Side-chain swaps in a minibinder against a DUF4440 domain-containing protein

A phenylalanine stood out at this site on the target, a DUF4440 domain-containing protein: it sat on a helix, between the first two helices of a 70-residue minibinder. The structures and binding effects below came from computer prediction, so they are plausible estimates rather than measurements.

Target sequence: MTDAIKKLFEEYEKAFNALEVEKQVALFAEHFISAGPLGSIALGRDEFARMAGKAAQFYRSVGQTSVKILRMDETAISGEYSMVKVRWGATFAKTGNKLIEFDVTYFIQKTGPEPKIIMFIAHQDEERAMKELGLLG

Starting binder: QTRMERRLDAFDRYMDRLIALAEAAPPLSEPMQRIVELVPGSNLAEVLLVAQRIVDELDIDEDGRPRRRR

Computed backbone of the complex, before any changes:
């Protein structure tokens, strides 16, 4: 694990836990790709800040009590790029603090003064999950 | 209004719906508890790809209960 990568994700974990949206967004490149089973989309920081702000309102409404990195594995791609697989764990008061785990794979660009997230891939298929709950047709 | 702006507006409506449901009915209904367990693993940007459909098809009532199935 590269020290710079470890520090980046320590900052991300702290910002996510505190719901500090500007600090979360600052860890991302000015433009980056979000991807998952439903496809991919290119985003700017302003667009992400808007989305993260709304997500923070939701997490407050359900009583977020903890967000932690449970496991993190770095694979260097080159001197300039790393892939980092992260397993997150979250708890919310309104669900009785049940531990909710999910995986995200991040791609980090190390060529600038600080490492930045340039892409992330969520592993969960939200459409399938919503259909299984009976909330989508 | 651009395509991205429409997607962000739909995403905002989706999240506002969830926030309203989470605040309106303590304790949370069983469907809302399952949604809360799902949301952290959802890629919020990925939701933009389907946000309008999710908003139009989110099948729970004002109290957070499932409506009839189709």
């Amino acid at each position: 694990m590269t020290d710079a990568i470890k520090k980046l994700f320590e900052e991300y974990e702290k910002a996510f836990n505190a719901l500090e949206v500007e600090k979360q967004v600052a860890l991302f490149a000015e433009h980056f790709i979000s991807a998952g089973p439903l496809g991919s989309i290119a985003l700017g920081r302003d667009e992400f800040a808007r989305m993260a702000g709304k997500a923070a309102q939701f997490y407050r409404s359900v009583g977020q009590t903890s967000v932690k990195i449970l496991r993190m594995d770095e694979t260097a791609i080159s001197g300039e790029y790393s892939m980092v697989k992260v397993r997150w764990g979250a708890t919310f008061a309104k669900t009785g603090n049940k531990l909710i785990e999910f995986d995200v794979t991040y791609f980090i660009q190390k060529t600038g003064p600080e490492p930045k997230i340039i892409m992330f891939i969520a592993h969960q298929d939200e459409e399938r999950a919503m259909k299984e709950l009976g909330l989508l047709g | 209004q651009t395509r991205m702006e429409r997607r962000l507006d739909a995403f905002d409506r989706y999240m506002d719906r969830l926030i309203a449901l989470a605040e309106a009915a303590p304790p949370l209904s069983e469907p809302m508890q399952r949604i809360v367990e799902l949301v952290p693993g959802s890629n919020l940007a990925e939701v933009l790809l389907v946000a309008q459909r999710i908003v139009d098809e989110l099948d729970i009532d004002e109290d957070g209960r499932p409506r009839r199935r189709r």

That residue was target Phe58. Binder helix 1 ran past it and the target's Arg50, Met51 and Lys54, while helix 2 reached target Tyr59, Phe92 and Phe102. The following loop and helix 3 lay against the target's stretch from Ser34 to Leu43. A script made each candidate by swapping binder residues in the running best, and swaps were carried forward only when the prediction improved.

1. Arg34Glu and Glu37Arg, both in helix 2, were predicted to be severely damaging. Arg34 had rested on target Leu133, and Glu37 had grazed target Lys98 and Ile100. The candidate could not be placed reliably, so its contacts were unknown. A positive charge near that lysine may have been unfavorable, but either charge reversal could have been responsible.

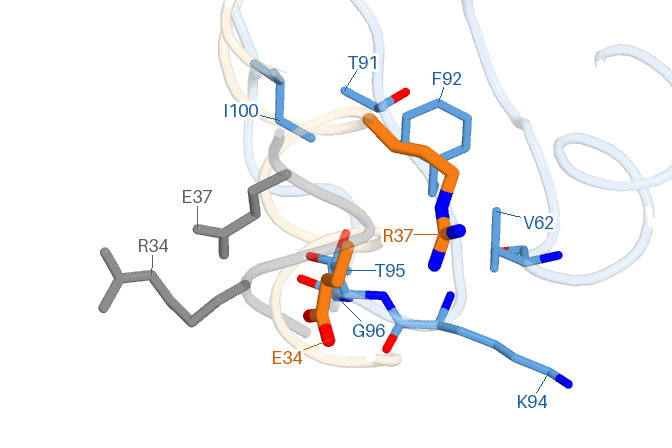
Arg34Glu and Glu37Arg overlaid on the earlier pose near target Phe92, Thr95 and Ile100, with old side chains gray, new ones orange and target residues blue. In every panel, a dashed line is a polar contact in that particular model; some don't hold up in repeat predictions, and the text doesn't count them.

2. Glu37Tyr with Glu57Tyr was predicted to be neutral. The tyrosines, in helices 2 and 3, turned glancing contacts into packing against target Ile100 and Leu135, respectively. Meanwhile, binder Asn43 and Leu44 lost contacts, including a hydrogen bond to target Ser34, which may have offset the gain.

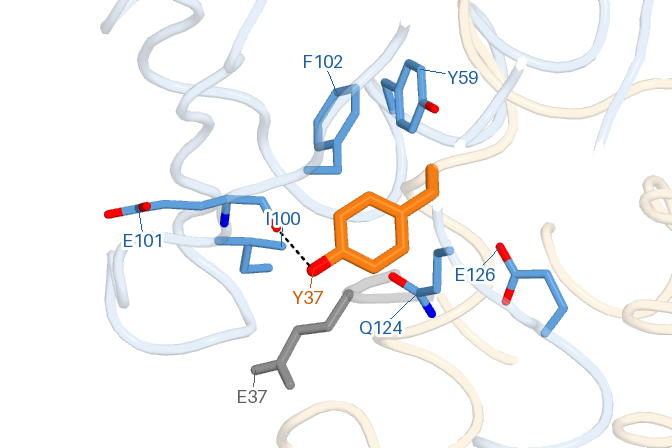
Glu37Tyr near target Ile100 and Phe102, with the old binder overlaid on the new pose.

3. Predicted affinity increased with Pro40Val, which entered the running best. The helix 2 proline had touched target Phe92 and Phe102; valine kept both and added Tyr59. Binder Ala22 and Val36 also gained contact with target Phe58. A branched hydrophobic side chain probably filled this aromatic pocket better, and replacing proline may have steadied the helix.

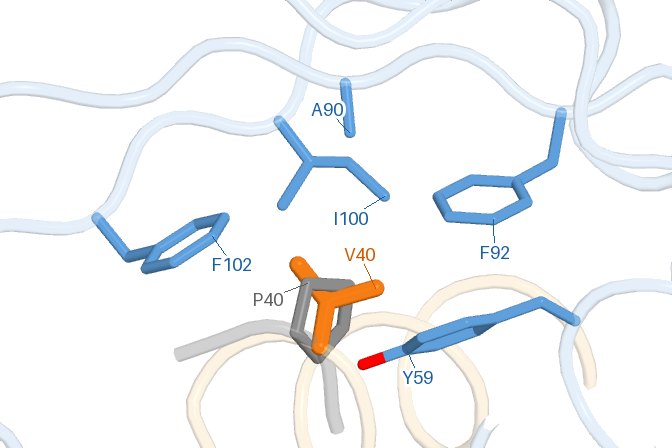
Pro40Val among target Tyr59, Phe92 and Phe102.

4. Asp12Ser plus Ala45Glu was predicted to weaken binding greatly. In helix 1, Asp12 had formed a salt bridge with target Arg50, while loop residue Ala45 had sat against target Ser34 and Ser40. No dependable complex emerged. Losing the charge pair and crowding a glutamate into an alanine's space were both plausible causes.

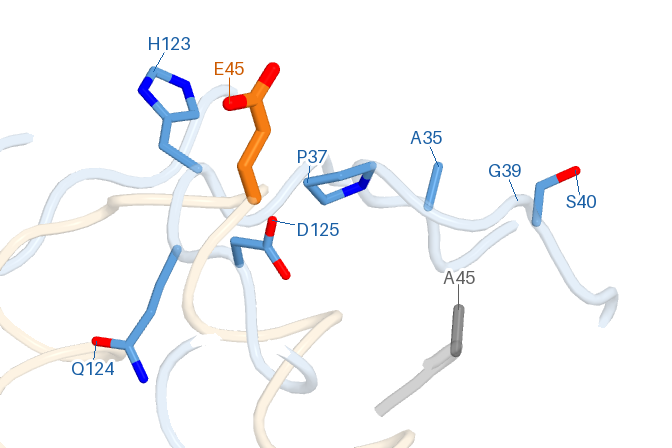
Ala45Glu overlaid on the earlier pose near target Ala35, Ser40 and Asp125.

5. Ile19Tyr was predicted to be strongly deleterious. The helix 1 isoleucine had nestled against target Gln57 and Phe58, and with tyrosine the binder's placement became uncertain. This swap came alone, suggesting that a large ring fitted poorly here despite the aromatic neighbor.

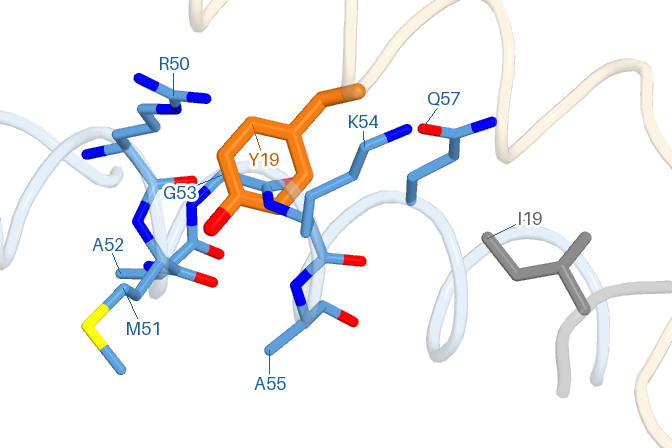
Ile19Tyr overlaid on the earlier pose near target Lys54, Ala55 and Gln57.

6. With Leu44Ala and Ala45Asp in the loop, predicted affinity decreased sharply. Leu44 had reached target Phe48, Met51 and Phe120, a hydrophobic cluster that alanine would struggle to fill. Aspartate might also have buried a charge near target Ser34. Without a trustworthy binding geometry, both explanations remained inferences.

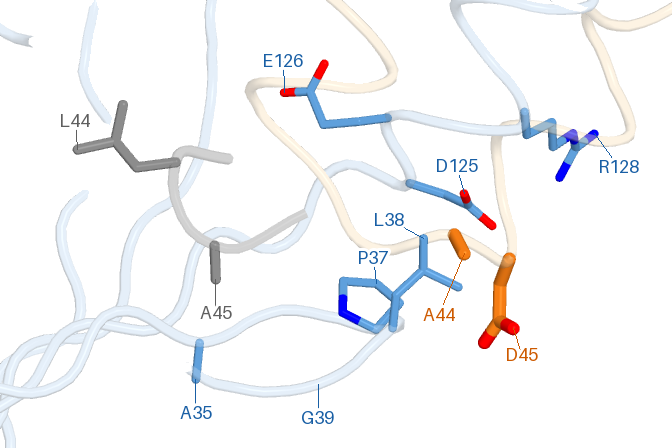
Leu44Ala and Ala45Asp overlaid on the earlier pose near target Ala35, Asp125 and Glu126.

7. Glu57Ser was predicted to be tolerated, leaving the running best unchanged. The helix 3 glutamate had leaned on target Leu136, whereas serine found no consistent partner. That peripheral contact apparently contributed little.

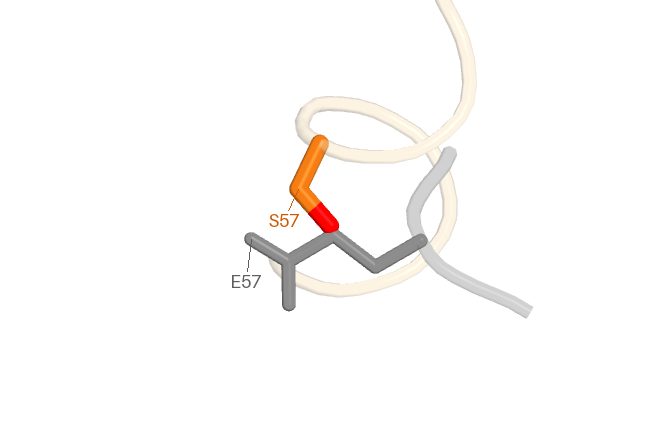
Glu57Ser, with the old binder overlaid on the new pose and no target residue close enough to draw.

8. Asn43Gly and Gln52Arg were predicted to be beneficial, and both were kept. Loop residue Asn43 had hydrogen-bonded to target Ala35 and Glu126 and touched Ala122; glycine only skimmed that surface. Position 52, in helix 3, had no stable target contact before or after. Elsewhere, binder Ala22, Leu28 and Met32 picked up target Ser61, Gly96 and Val62, respectively. Glycine's flexibility may have let the binder settle differently, but neither swap was tested alone.

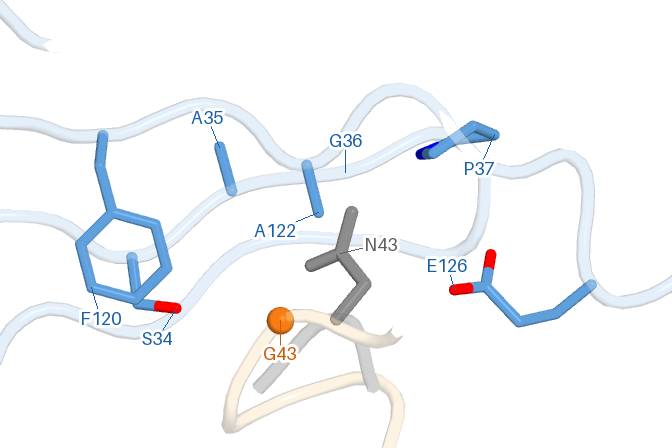
Asn43Gly beside target Ser34, Ala35, Ala122 and Glu126.

9. Leu21Arg together with Leu44Gly was predicted to be highly damaging. Leu21, in helix 1, had no regular target partner, but Leu44 had contacted target Ser34, Phe48 and Met51. The candidate found no convincing position on the target. Removing the loop leucine was again a likely cause, although arginine could have disturbed the binder's own fold.

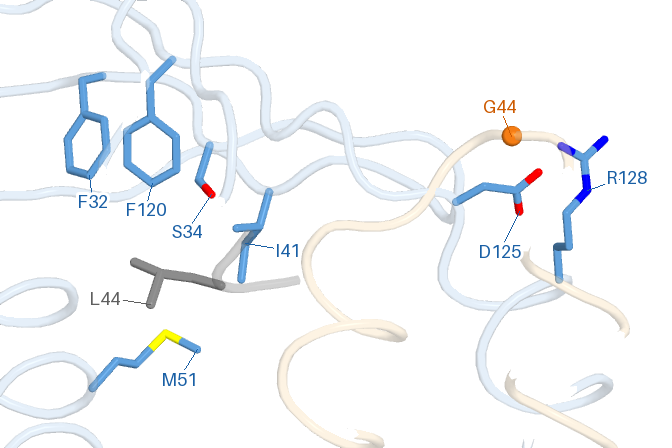
Leu44Gly overlaid on the earlier pose near target Ser34, Met51 and Phe120.

10. Predicted affinity was essentially unchanged by Glu23Asp. This helix 1 position kept its backbone hydrogen bond to target Lys94, and aspartate added a bond to target Ser61. Surface hydrogen bonds compete with water, which may explain the lack of benefit.

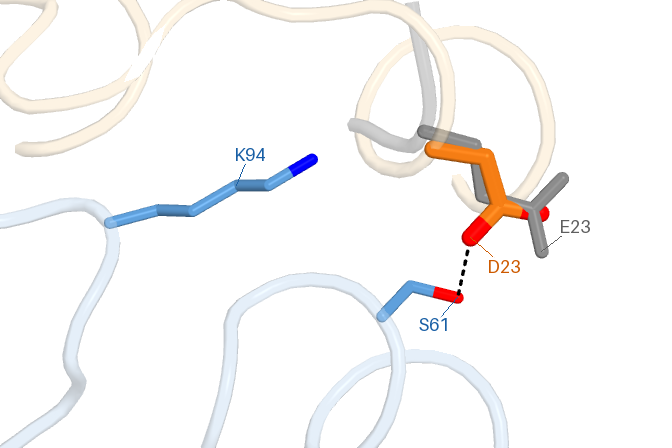
Glu23Asp beside target Ser61 and Lys94.

11. Asp12Ser, this time with Gly41His, was predicted to weaken binding. Serine gave up the salt bridge to target Arg50 and most of the contact with Lys54. In helix 2, where glycine had hardly met the target, histidine touched target Gln124 and hydrogen-bonded to the Glu101 backbone. The lost charge pair may have outweighed these additions, or histidine's bulk may have carried its own cost.

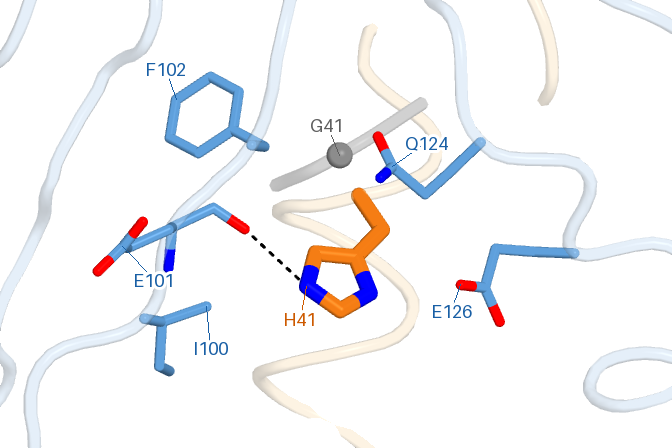
Gly41His near target Glu101, Phe102 and Gln124.

12. Phe11Pro and Ile19Phe produced a large decrease in predicted affinity. Phe11 had covered target Met51 and Lys54, and Ile19 had met target Gln57 and Phe58; no credible arrangement replaced them. Proline probably disrupted helix 1, while a ring at position 19 may have repeated the difficulty seen with tyrosine.

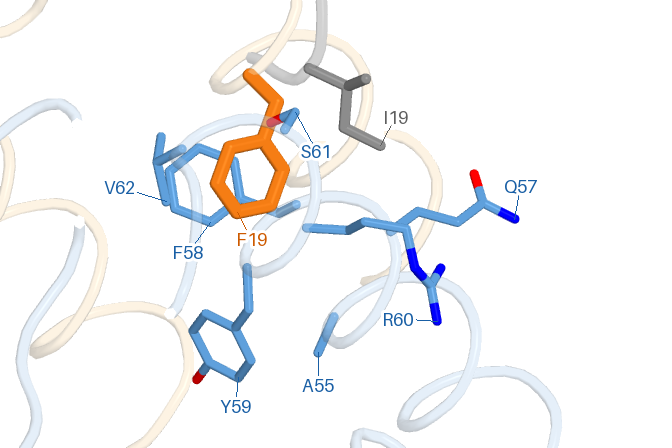
Ile19Phe overlaid on the earlier pose near target Gln57, Phe58 and Ser61.

13. The pairing of Arg7Tyr and Glu46Ser was predicted to be deleterious. In helix 1, tyrosine touched target Ile41 as arginine had. In the loop, serine stayed against target Glu126 but lost glutamate's packing on target Gly36 and Leu38 and its hydrogen bond to the latter's backbone. Serine's shorter reach seemed the likelier problem, though it was not isolated.

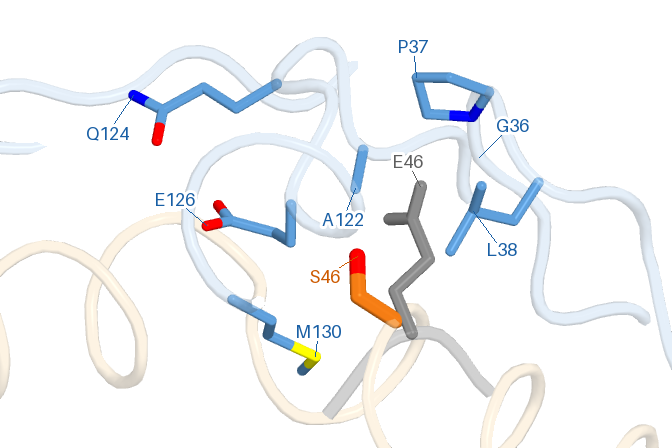
Glu46Ser near target Gly36, Leu38 and Glu126.

14. Leu18Gln with Arg34Lys was predicted to weaken binding substantially. Glutamine still met target Phe58 from helix 1, but offered the ring a polar side chain in place of a hydrocarbon. Lysine preserved arginine's charge yet lost its contact with target Leu133. Poorer hydrophobic packing at either spot could have accounted for the result.

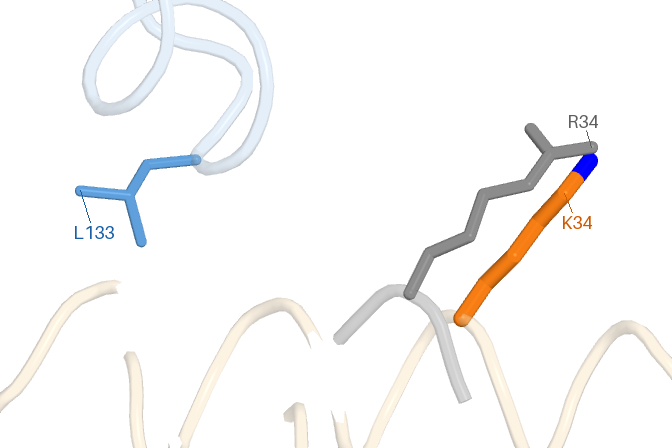
Arg34Lys beside target Leu133.

15. For Leu8Met and Phe11Asn, both in helix 1, predicted affinity decreased steeply. Leucine had spanned target Glu47, Arg50 and Met51, while methionine retained only Glu47. Asparagine lost the phenylalanine's hold on target Met51 and Lys54. Together the swaps withdrew nonpolar cover from that target methionine, a likely reason for the drop.

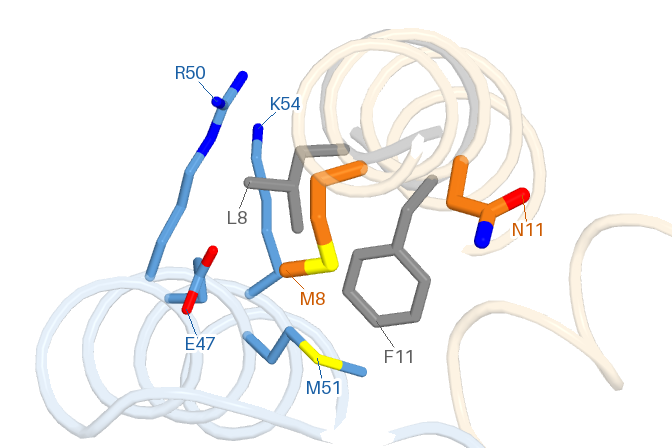
Leu8Met and Phe11Asn facing target Glu47, Arg50, Met51 and Lys54.

16. Leu38Ile and Glu46Gln were predicted to strengthen binding, giving a new running best. In helix 2, isoleucine kept the backbone hydrogen bond to target Gln124 and the contact with Met130, trading target Glu126 for Ala129 and Leu133. Glutamine hydrogen-bonded to the backbone of target Gly39 as well as Leu38, and removed a negative charge from beside target Glu126. Relieved repulsion and better packing may both have helped.

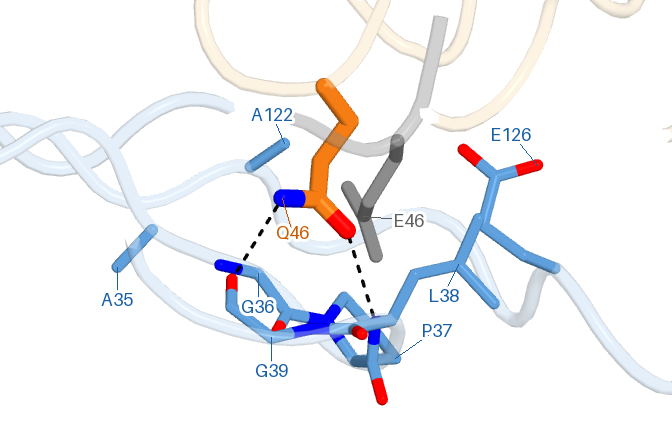
Glu46Gln near target Gly36, Leu38, Gly39 and Glu126.

17. Gln46Arg was predicted to be very damaging. Arginine formed a salt bridge with target Glu126, but surrendered glutamine's hydrogen bonds to the backbone of target Leu38 and Gly39. As the serine candidate had also suggested, fitting that backbone seemed to matter more than accommodating the nearby charge.

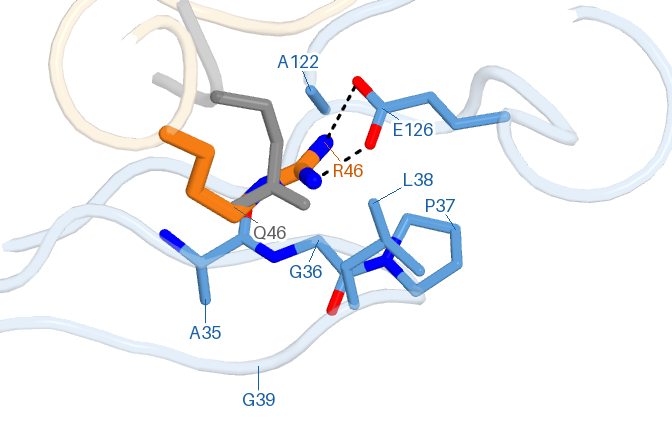
Gln46Arg near target Leu38, Gly39 and Glu126.

18. Ala45Ser was predicted to be neutral and was not retained. Serine kept the backbone hydrogen bond to target Ser34 and the contact with Phe120, adding bonds to the backbone of target Ala35 and Ala122. These perhaps only repaid the cost of burying a hydroxyl. Alongside the earlier acidic swaps, this suggested a space suited to small, uncharged residues.

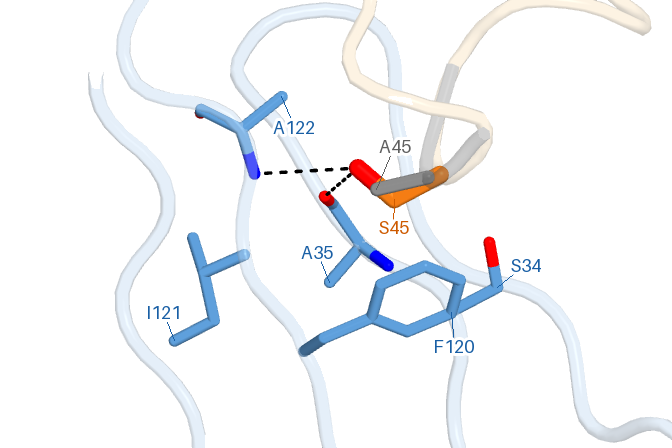
Ala45Ser among target Ser34, Ala35, Phe120 and Ala122.

19. Met15Gln plus Glu37Gln was predicted to be markedly deleterious. In helix 1, position 15 kept target Lys54 but lost Phe58. Position 37 lost a salt bridge to target Lys98 and now only brushed Ile100. Since tyrosine had been tolerated at 37, the methionine looked the likelier cause, although that earlier comparison had involved no such salt bridge.

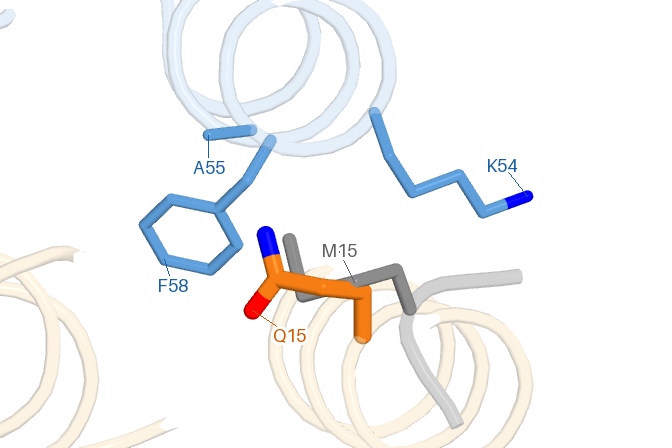
Met15Gln beside target Lys54, Ala55 and Phe58.

The overall best was candidate 16, carrying Leu38Ile, Pro40Val, Asn43Gly, Glu46Gln and Gln52Arg. Its predicted binding was far better than that of the starting design, and its interface was modelled with confidence.

Final binder: QTRMERRLDAFDRYMDRLIALAEAAPPLSEPMQRIVEIVVGSGLAQVLLVARRIVDELDIDEDGRPRRRR

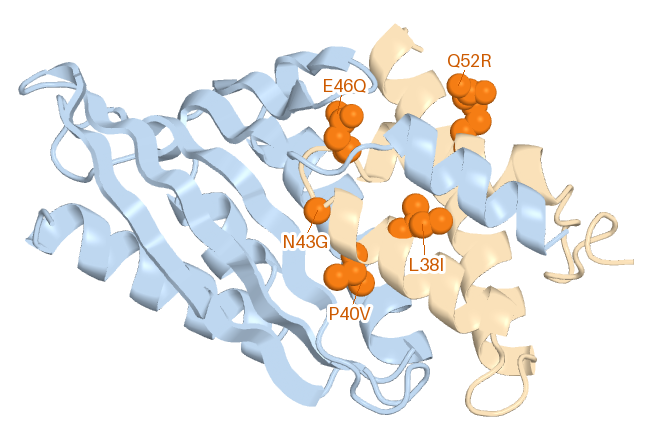
The whole final complex, with the target pale blue, the binder pale orange and side chains that differ from the start as orange spheres.

Along binder helix 1, the predictions favored a hydrophobic face: Leu8 and Phe11 near target Met51, then Met15, Leu18 and Ile19 around target Phe58. Binder aspartates at 9, 12 and 16 bordered that face and paired with target Arg50 and Lys54. In helix 2, they favored valine at 40 in the pocket of target Tyr59, Phe92 and Phe102, the only gain traced to a single swap. Binder Ile38 and Arg34 covered the patch around target Leu133.

In the binder loop, the favored combination was glycine at 43, leucine at 44 against target Phe48 and Phe120, a small uncharged residue at 45, and glutamine at 46 bonding to the backbone of target Leu38 and Gly39.

The clearest things to avoid were tyrosine at binder position 19 and arginine at 46. Paired swaps also argued, less directly, against polar residues or proline on the hydrophobic face of helix 1, replacing Asp12 or Arg34, shrinking Leu44, and placing an acid at 45. Overall, the predictions favored snug nonpolar packing and a good match to the target's backbone over simply adding hydrogen bonds or salt bridges.